User: The target is the Beta-xylosidase C-terminal Concanavalin A-like domain-containing protein from Pseudomonadota.

Target sequence: MDCVDHKVLDAPFTYDIVYFSYDVNVYEHRDSTIELHLERDGLVKKLRFTGPQELKIEEGFPQATGGMFFEDVSSHGLDGLTVYVGDFEATTGSITFWARSVELL

Starting minibinder: MRVIERGGILSVYAQKEYDASLSEEEVEDLAISFAEEIMEELGIKGDYTLAYYPHHSSDKNDPDNIATLYIKLVKKLN

Folding the sequences together gives this model.
């Protein structure tokens, strides 16, 4: 079992969130999606997370991404979850959740 | 500091500030020491995996040149 950064995006904490959506499939949650669009130096990376769980959005979101990380949790035996979107500590405005997959659009 | 337990896996995510003039070796030593302090505070013994991430301020001419060290700890609980 490893501490592994998710390969989908290097150094997420260097980006700003410029778009967020949560598309809920009430009949099959594994098909629900979160989209995050992350901007750095005028370039936008668009990410789609499928099957999000335990979504937490702190007061002030989306203004504080300085602690953001994406961890590959596929080796943790968490019933199909492969990515954790986390924040290293105590920054108002953070977003955290687990998801079944993530892709760069 | 965030402490998360899910599926028998303990995860700890933490940060601390340090002097940006530290060498890479000194930052690694700091990360190890910080992780040991956390595990002692939590009362948890045994092996764990440590990853650390130095984040340096872009203004090296600032007399308060402060960097942030982020760490992750992962341990399977028995």
């Amino acid at each position: 079992m490893d501490c592994v950064d998710h390969k989908v995006l290097d150094a997420p904490f260097t980006y700003d969130i410029v778009y967020f959506s949560y598309d809920v499939n009430v009949y099959e949650h594994r098909d629900s999606t979160i989209e995050l669009h992350l901007e750095r130096d005028g370039l936008v990376k668009k990410l789609r997370f499928t099957g999000p769980q335990e979504l937490k959005i702190e007061e002030g979101f989306p203004q504080a991404t300085g602690g953001m990380f994406f961890e590959d949790v596929s080796s943790h035996g968490l019933d199909g979850l492969t990515v954790y979107v986390g924040d290293f500590e105590a920054t108002t405005g953070s977003i955290t959740f687990w998801a079944r997959s993530v892709e760069l659009l | 500091m965030r402490v998360i337990e899910r599926g028998g896996i303990l995860s700890v995510y933490a940060q601390k500030e340090y002097d940006a003039s530290l060498s890479e070796e000194e930052v690694e030593d700091l990360a190890i020491s910080f992780a040991e302090e956390i595990m002692e505070e939590l009362g948890i013994k045994g092996d764990y995996t440590l990853a650390y991430y130095p984040h340096h301020s872009s203004d090296k001419n600032d007399p308060d040149n402060i960097a942030t060290l982020y760490i992750k700890l992962v341990k399977k609980l028995n």

Reply: The structures and binding effects here are all computed rather than measured.

User: Would you expect Ile4Arg to loosen this binder's hold on the target?

Reply: Yes, the predicted hold loosens greatly. Ile4, on the binder's first strand, rests against target Tyr84 and Trp98, and with arginine no reliable binding arrangement emerges. A charge probably suits this aromatic patch poorly. The starting sequence remains the working design.

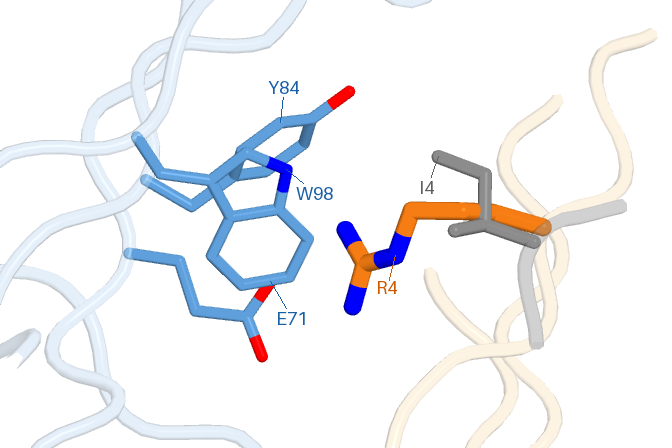
Ile4Arg near target Tyr84 and Trp98, with the old side chain gray, the new one orange and target residues blue. Only one of the repeated predictions is pictured each time, with dashes for its possible hydrogen bonds; only those that persist from model to model count as bonds in the text.

User: Say we put Ile9Leu into the binder. Gain, loss, or no real change in binding?

Reply: A predicted loss. On the second strand, isoleucine touches target Met1 and His76, while leucine keeps only His76. Both are hydrophobic and equal in size, so branching seems to matter.

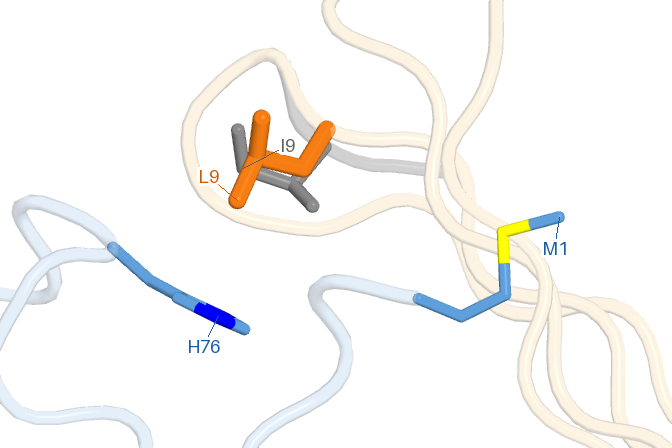
Ile9Leu beside target Met1 and His76.

User: Would the variant with Arg2His and Arg6Glu bind less well than the working design?

Reply: Yes, less well in the prediction, with its placement uncertain. On the first strand, binder Arg2 only grazes the target, while Arg6 hydrogen-bonds to target Gln53 and lies against Trp98. Both positive charges go together, so neither mutation can be singled out.

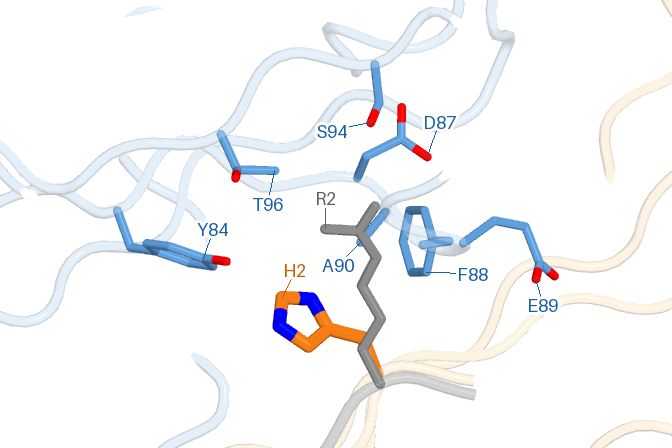
Arg2His near target Asp87, Ala90 and Thr96.

User: Does the Tyr70Ile variant still hold onto the target as well as before?

Reply: No, it is predicted to hold far less well. The fourth-strand tyrosine sits against target Phe88, and the variant finds no convincing fit. A short, branched side chain probably cannot replace that contact between rings.

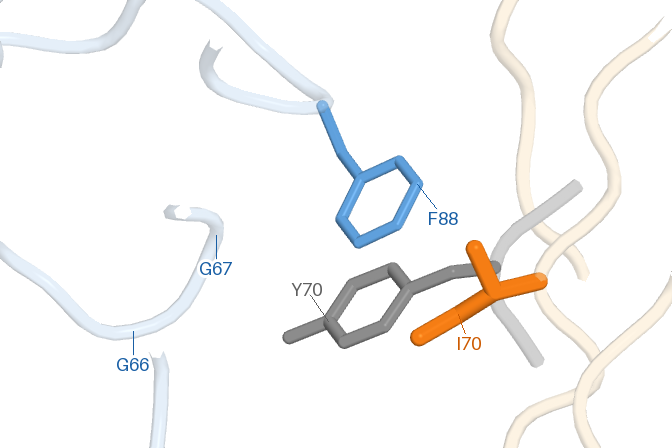
Tyr70Ile near target Gly66, Gly67 and Phe88.

User: Would you expect Tyr13His with Tyr70Thr to loosen the hold?

Reply: Yes, the modelled hold loosens sharply, leaving no dependable pose. Binder Tyr13, on the second strand, meets target Phe69, Tyr84 and Phe88 and hydrogen-bonds to Glu71. Shrinking both tyrosines likely strips much of the cover from target Phe88.

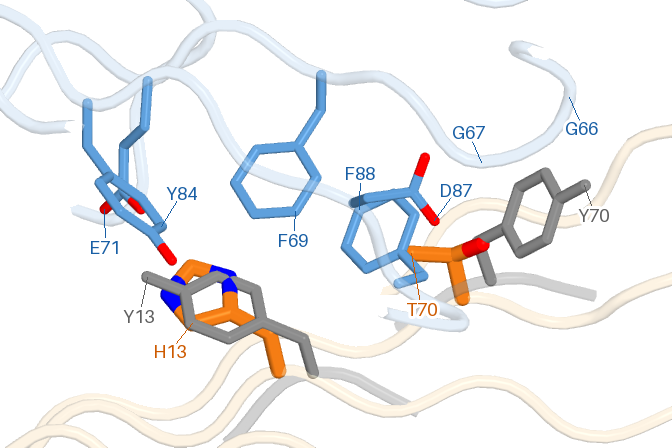
Tyr13His and Tyr70Thr among target Phe69, Glu71, Tyr84 and Phe88.

User: Say we introduce Tyr70Met and Lys72Arg. Gain, loss, or no real change?

Reply: A computed loss, with no trustworthy placement. Binder Lys72, on the fourth strand, touches target Cys3, Phe69 and Phe88 and forms a salt bridge with Asp5. Arginine keeps the charge but changes the shape, while methionine gives up a ring; either could be responsible.

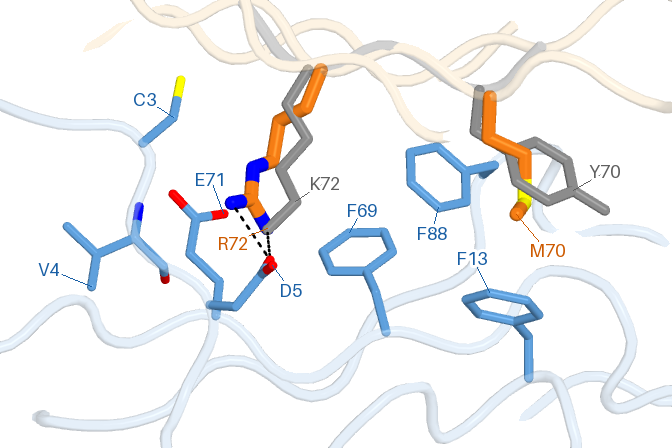
Tyr70Met and Lys72Arg near target Cys3, Asp5, Phe69 and Phe88.

User: Would the variant with Arg6Ala and Tyr13Arg bind less well?

Reply: Yes, predicted binding is much weaker, and the pose is unresolved. Alanine is probably too short to reach target Gln53 and Trp98, and the new arginine brings charge where tyrosine met three aromatic rings.

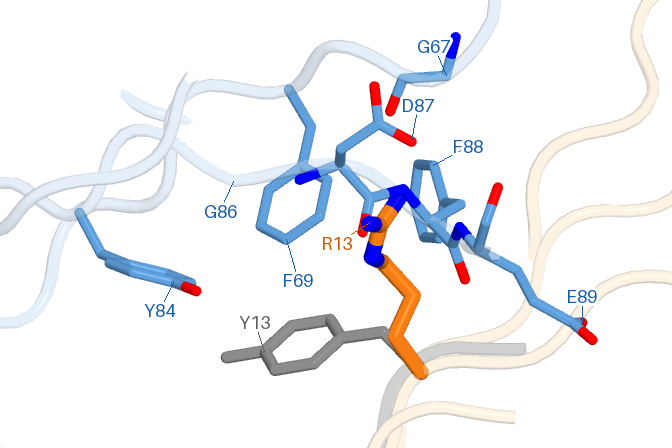
Tyr13Arg, laid onto the earlier design's pose, near target Phe69, Tyr84 and Phe88.

User: Does the Val74Arg variant hold on as well as before?

Reply: Yes, and it is predicted to hold better. On the fourth strand, arginine keeps valine's contacts with target Met1 and Cys3, reaches His76 and forms a salt bridge with Glu71. Its length and charge plausibly explain the gain. Elsewhere, binder Arg2 and Gln15 gain hydrogen bonds, while Tyr53 lets go of target Asp5. Val74Arg joins the working design.

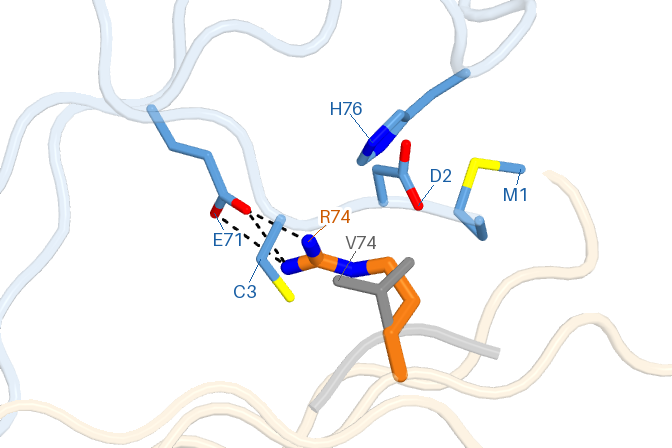
Val74Arg beside target Met1, Cys3, Glu71 and His76.

User: Would you expect Ala14Lys to loosen the hold?

Reply: Yes, the predicted hold is far looser. Either residue at this second-strand position only brushes the target. Hydrogen bonds around target Glu89 rearrange, but the contacts do not explain so large a loss.

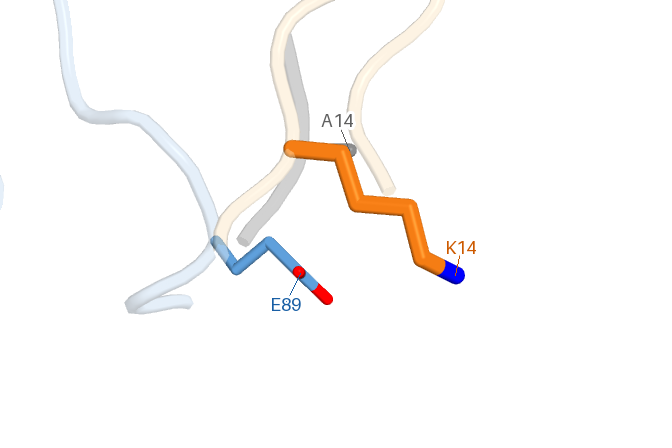
Ala14Lys near target Glu89.

User: Say we combine Gln15Arg with Arg74Val. Gain, loss, or no real change?

Reply: A large predicted loss. On the second strand, binder Arg15 replaces a hydrogen bond to target Glu89 with a salt bridge, while Val74 gives up the bridge to target Glu71. Undoing the earlier gain probably contributes, though the effect of Gln15Arg alone is unknown.

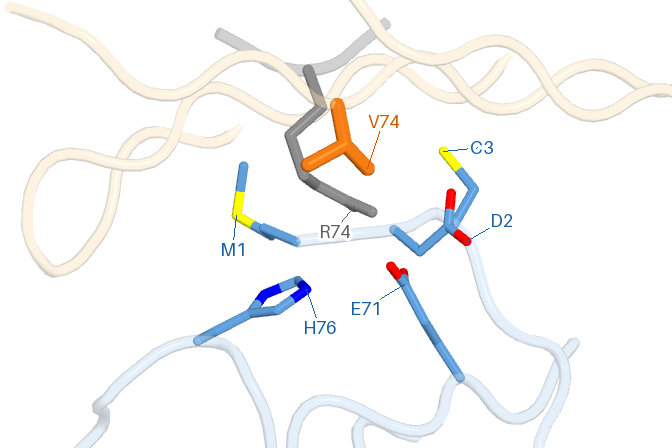
Arg74Val beside target Met1, Cys3, Glu71 and His76.

User: Would the variant with Gln15Asp and Tyr70Ile bind less well?

Reply: Yes, far less well by prediction, with no settled pose. Binder Tyr70 was contacting target Phe88 and the Gly66 backbone, and isoleucine there was already costly alone. Aspartate might also repel target Glu89, the glutamine's former partner.

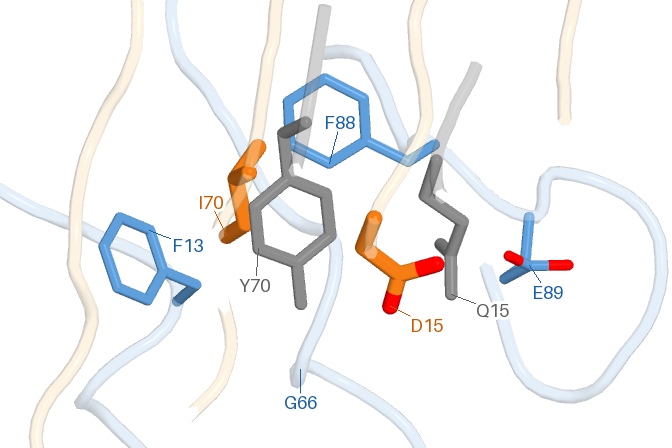
Gln15Asp and Tyr70Ile near target Gly66, Phe88 and Glu89.

User: Does the variant with Thr49Ser and Ala51Lys hold on as well as before?

Reply: Yes, and the modelled hold is even better. Both lie on the third strand. Serine keeps threonine's hydrogen bond to the target's Met1 backbone, while lysine keeps alanine's contact with target Cys3 and adds a salt bridge to Asp5. That charge pairing may help, but neither mutation is tested alone. Both enter the working design.

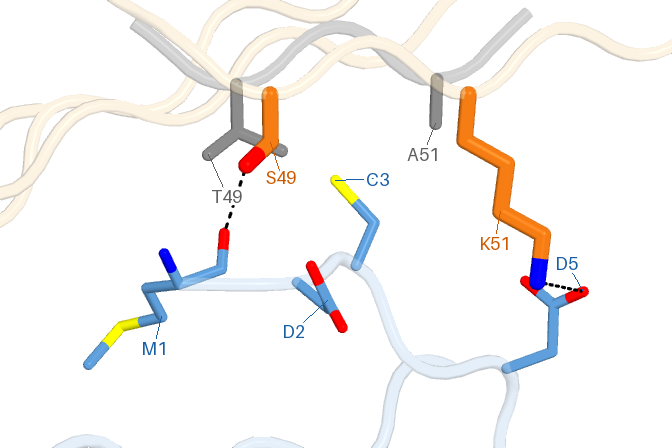
Thr49Ser and Ala51Lys beside target Met1, Cys3 and Asp5.

User: Would you expect Met1His with Lys51Val to loosen the binder's hold?

Reply: Yes, the computed hold loosens greatly. The binder's first residue, in a loop, loses its backbone hydrogen bond to target Glu89. Valine still touches target Cys3 but cannot pair with Asp5. Either missing polar link could matter.

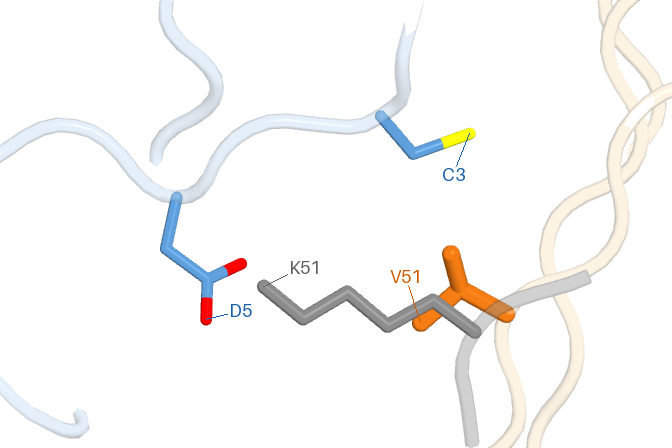
Lys51Val beside target Cys3 and Asp5.

User: Say we engineer in Glu40Lys and Tyr70Phe. Gain, loss, or no real change?

Reply: A predicted gain. Phenylalanine gives up the hydrogen bond to the target's Gly66 backbone but nestles against Phe13 and Gly67 as well as Phe88, suggesting that the ring matters more than the hydroxyl. Binder position 40, on the helix, makes no lasting contact before or after, though its charge reversal could contribute. Both mutations are carried forward.

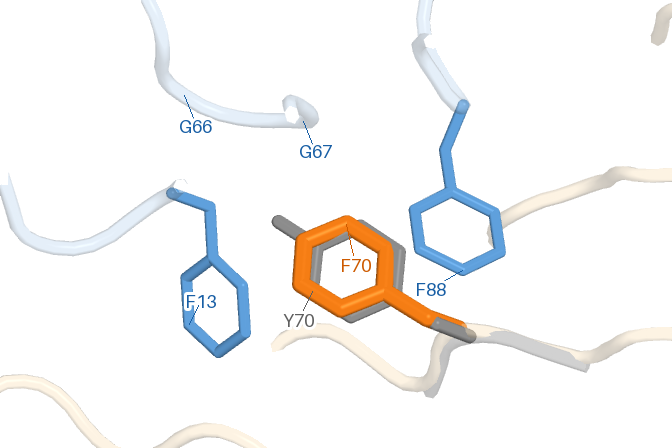
Tyr70Phe among target Phe13, Gly66, Gly67 and Phe88.

User: Would the variant with Lys72Ser and Arg74Glu bind less well?

Reply: Yes, it is expected to bind much less well. Binder Lys72 now bridges to target Asp5 and Glu71, whereas serine hardly reaches the surface. Glutamate hydrogen-bonds to target His76 but replaces arginine's bridge to Glu71 with a like charge, which probably repels.

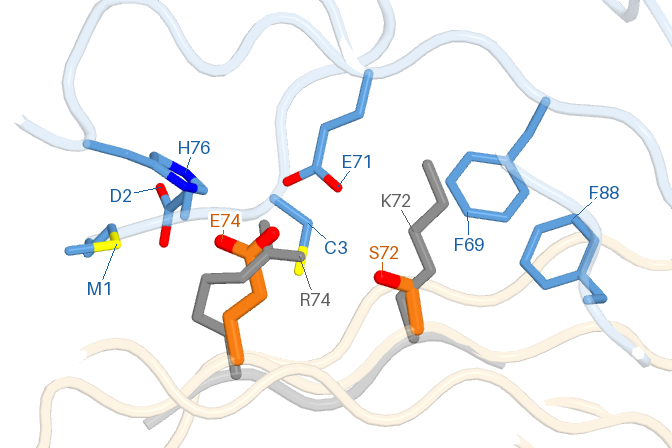
Lys72Ser and Arg74Glu near target Cys3, Glu71, His76 and Phe88.

User: Does the variant with Arg2Asn and Tyr13Trp hold on as well as before?

Reply: No, its predicted hold is weaker. Asparagine loses arginine's hydrogen bonds to target Ser94 and the backbone of Asp87 and Glu89. Tryptophan keeps the aromatic contacts but loses the hydrogen bond to target Glu71. Binder Ile4 also leaves target Tyr84 and Trp98, perhaps displaced by the larger ring.

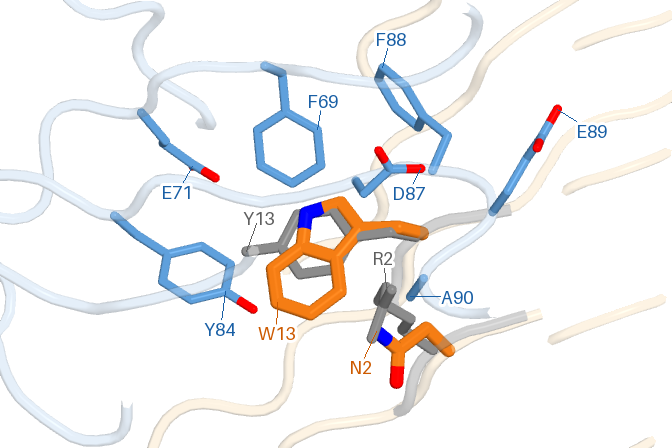
Arg2Asn and Tyr13Trp near target Glu71, Tyr84, Asp87 and Glu89.

User: Would you expect Ile9His with His55Val to loosen the hold?

Reply: Yes, the predicted hold becomes much looser. Binder His9 loses isoleucine's contacts with target Met1 and His76, while Val55, on the third strand, still meets target Phe13. Binder Arg2 and Ser49 also lose hydrogen bonds. Harm at position 9 would fit the leucine result, but this pair does not isolate it.

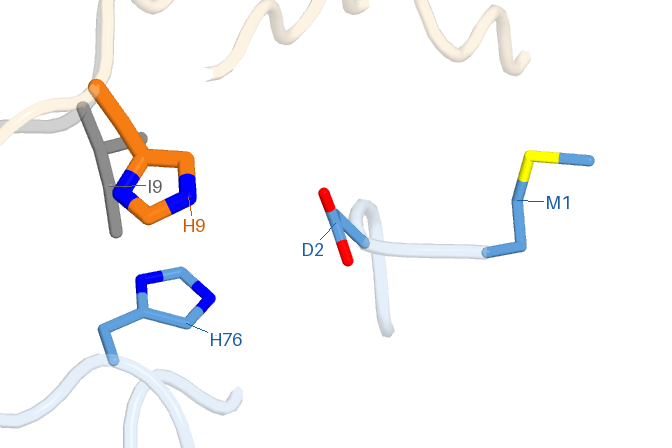
Ile9His near target Met1 and His76.

User: Say we pair Arg2Asn with Lys72His. Gain, loss, or no real change?

Reply: A large computed loss. Histidine still touches target Cys3, Phe69 and Phe88 but loses the salt bridges to Asp5 and Glu71, and binder Lys51 loses its bridge too. Asparagine hydrogen-bonds to target Tyr84 and the backbone of Asp87 and Phe88. The missing charge pairs are a plausible cause, though both mutations may contribute.

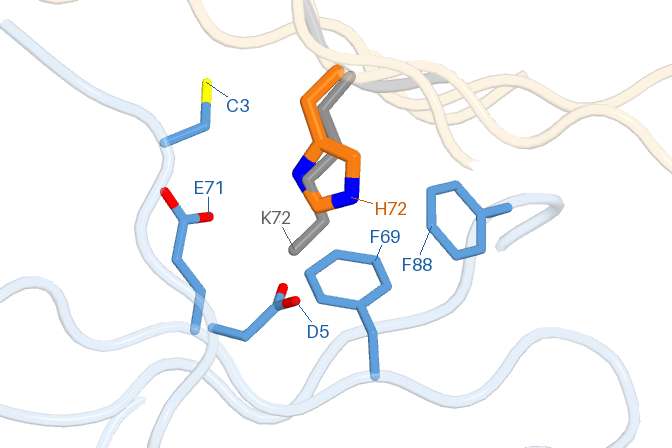
Lys72His among target Cys3, Asp5, Phe69, Glu71 and Phe88.

User: Which design is best overall?

Reply: The one carrying Glu40Lys, Thr49Ser, Ala51Lys, Tyr70Phe and Val74Arg. It is predicted to bind far better than the start, with a confidently modelled interface.

Final sequence: MRVIERGGILSVYAQKEYDASLSEEEVEDLAISFAEEIMKELGIKGDYSLKYYPHHSSDKNDPDNIATLFIKLRKKLN

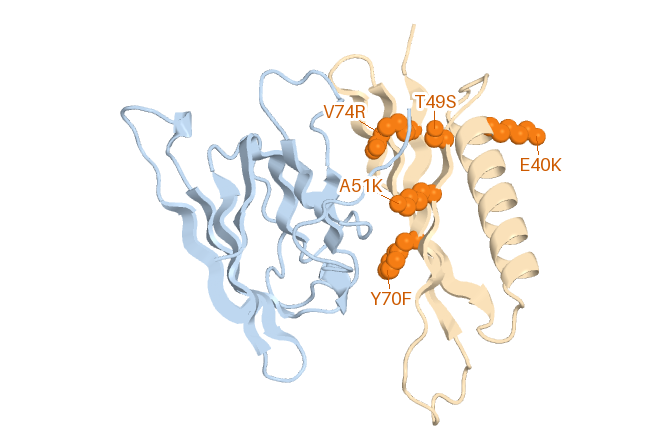
The whole final complex, with the target pale blue, the binder pale orange and side chains that differ from the start as orange spheres.

User: What does this target want from a binder?

Reply: The predictions favor aromatic rings around target Phe88: tyrosine at binder position 13, which also hydrogen-bonds to target Glu71, and phenylalanine or tyrosine at 70. They favor long, positive side chains at binder Lys51, Lys72 and Arg74, which lie against target Cys3 while pairing with Asp5 or Glu71.

Around these, they favor keeping binder Ile4 against target Tyr84 and Trp98, binder Ile9 against target Met1 and His76, and the hydrogen-bonding arginines at binder positions 2 and 6, although those arginines are only changed alongside other residues.

In the binder, they disfavor arginine at 4, leucine at 9, lysine at 14, losing the ring at 70, and removing or reversing the positive charges that face target Asp5 and Glu71.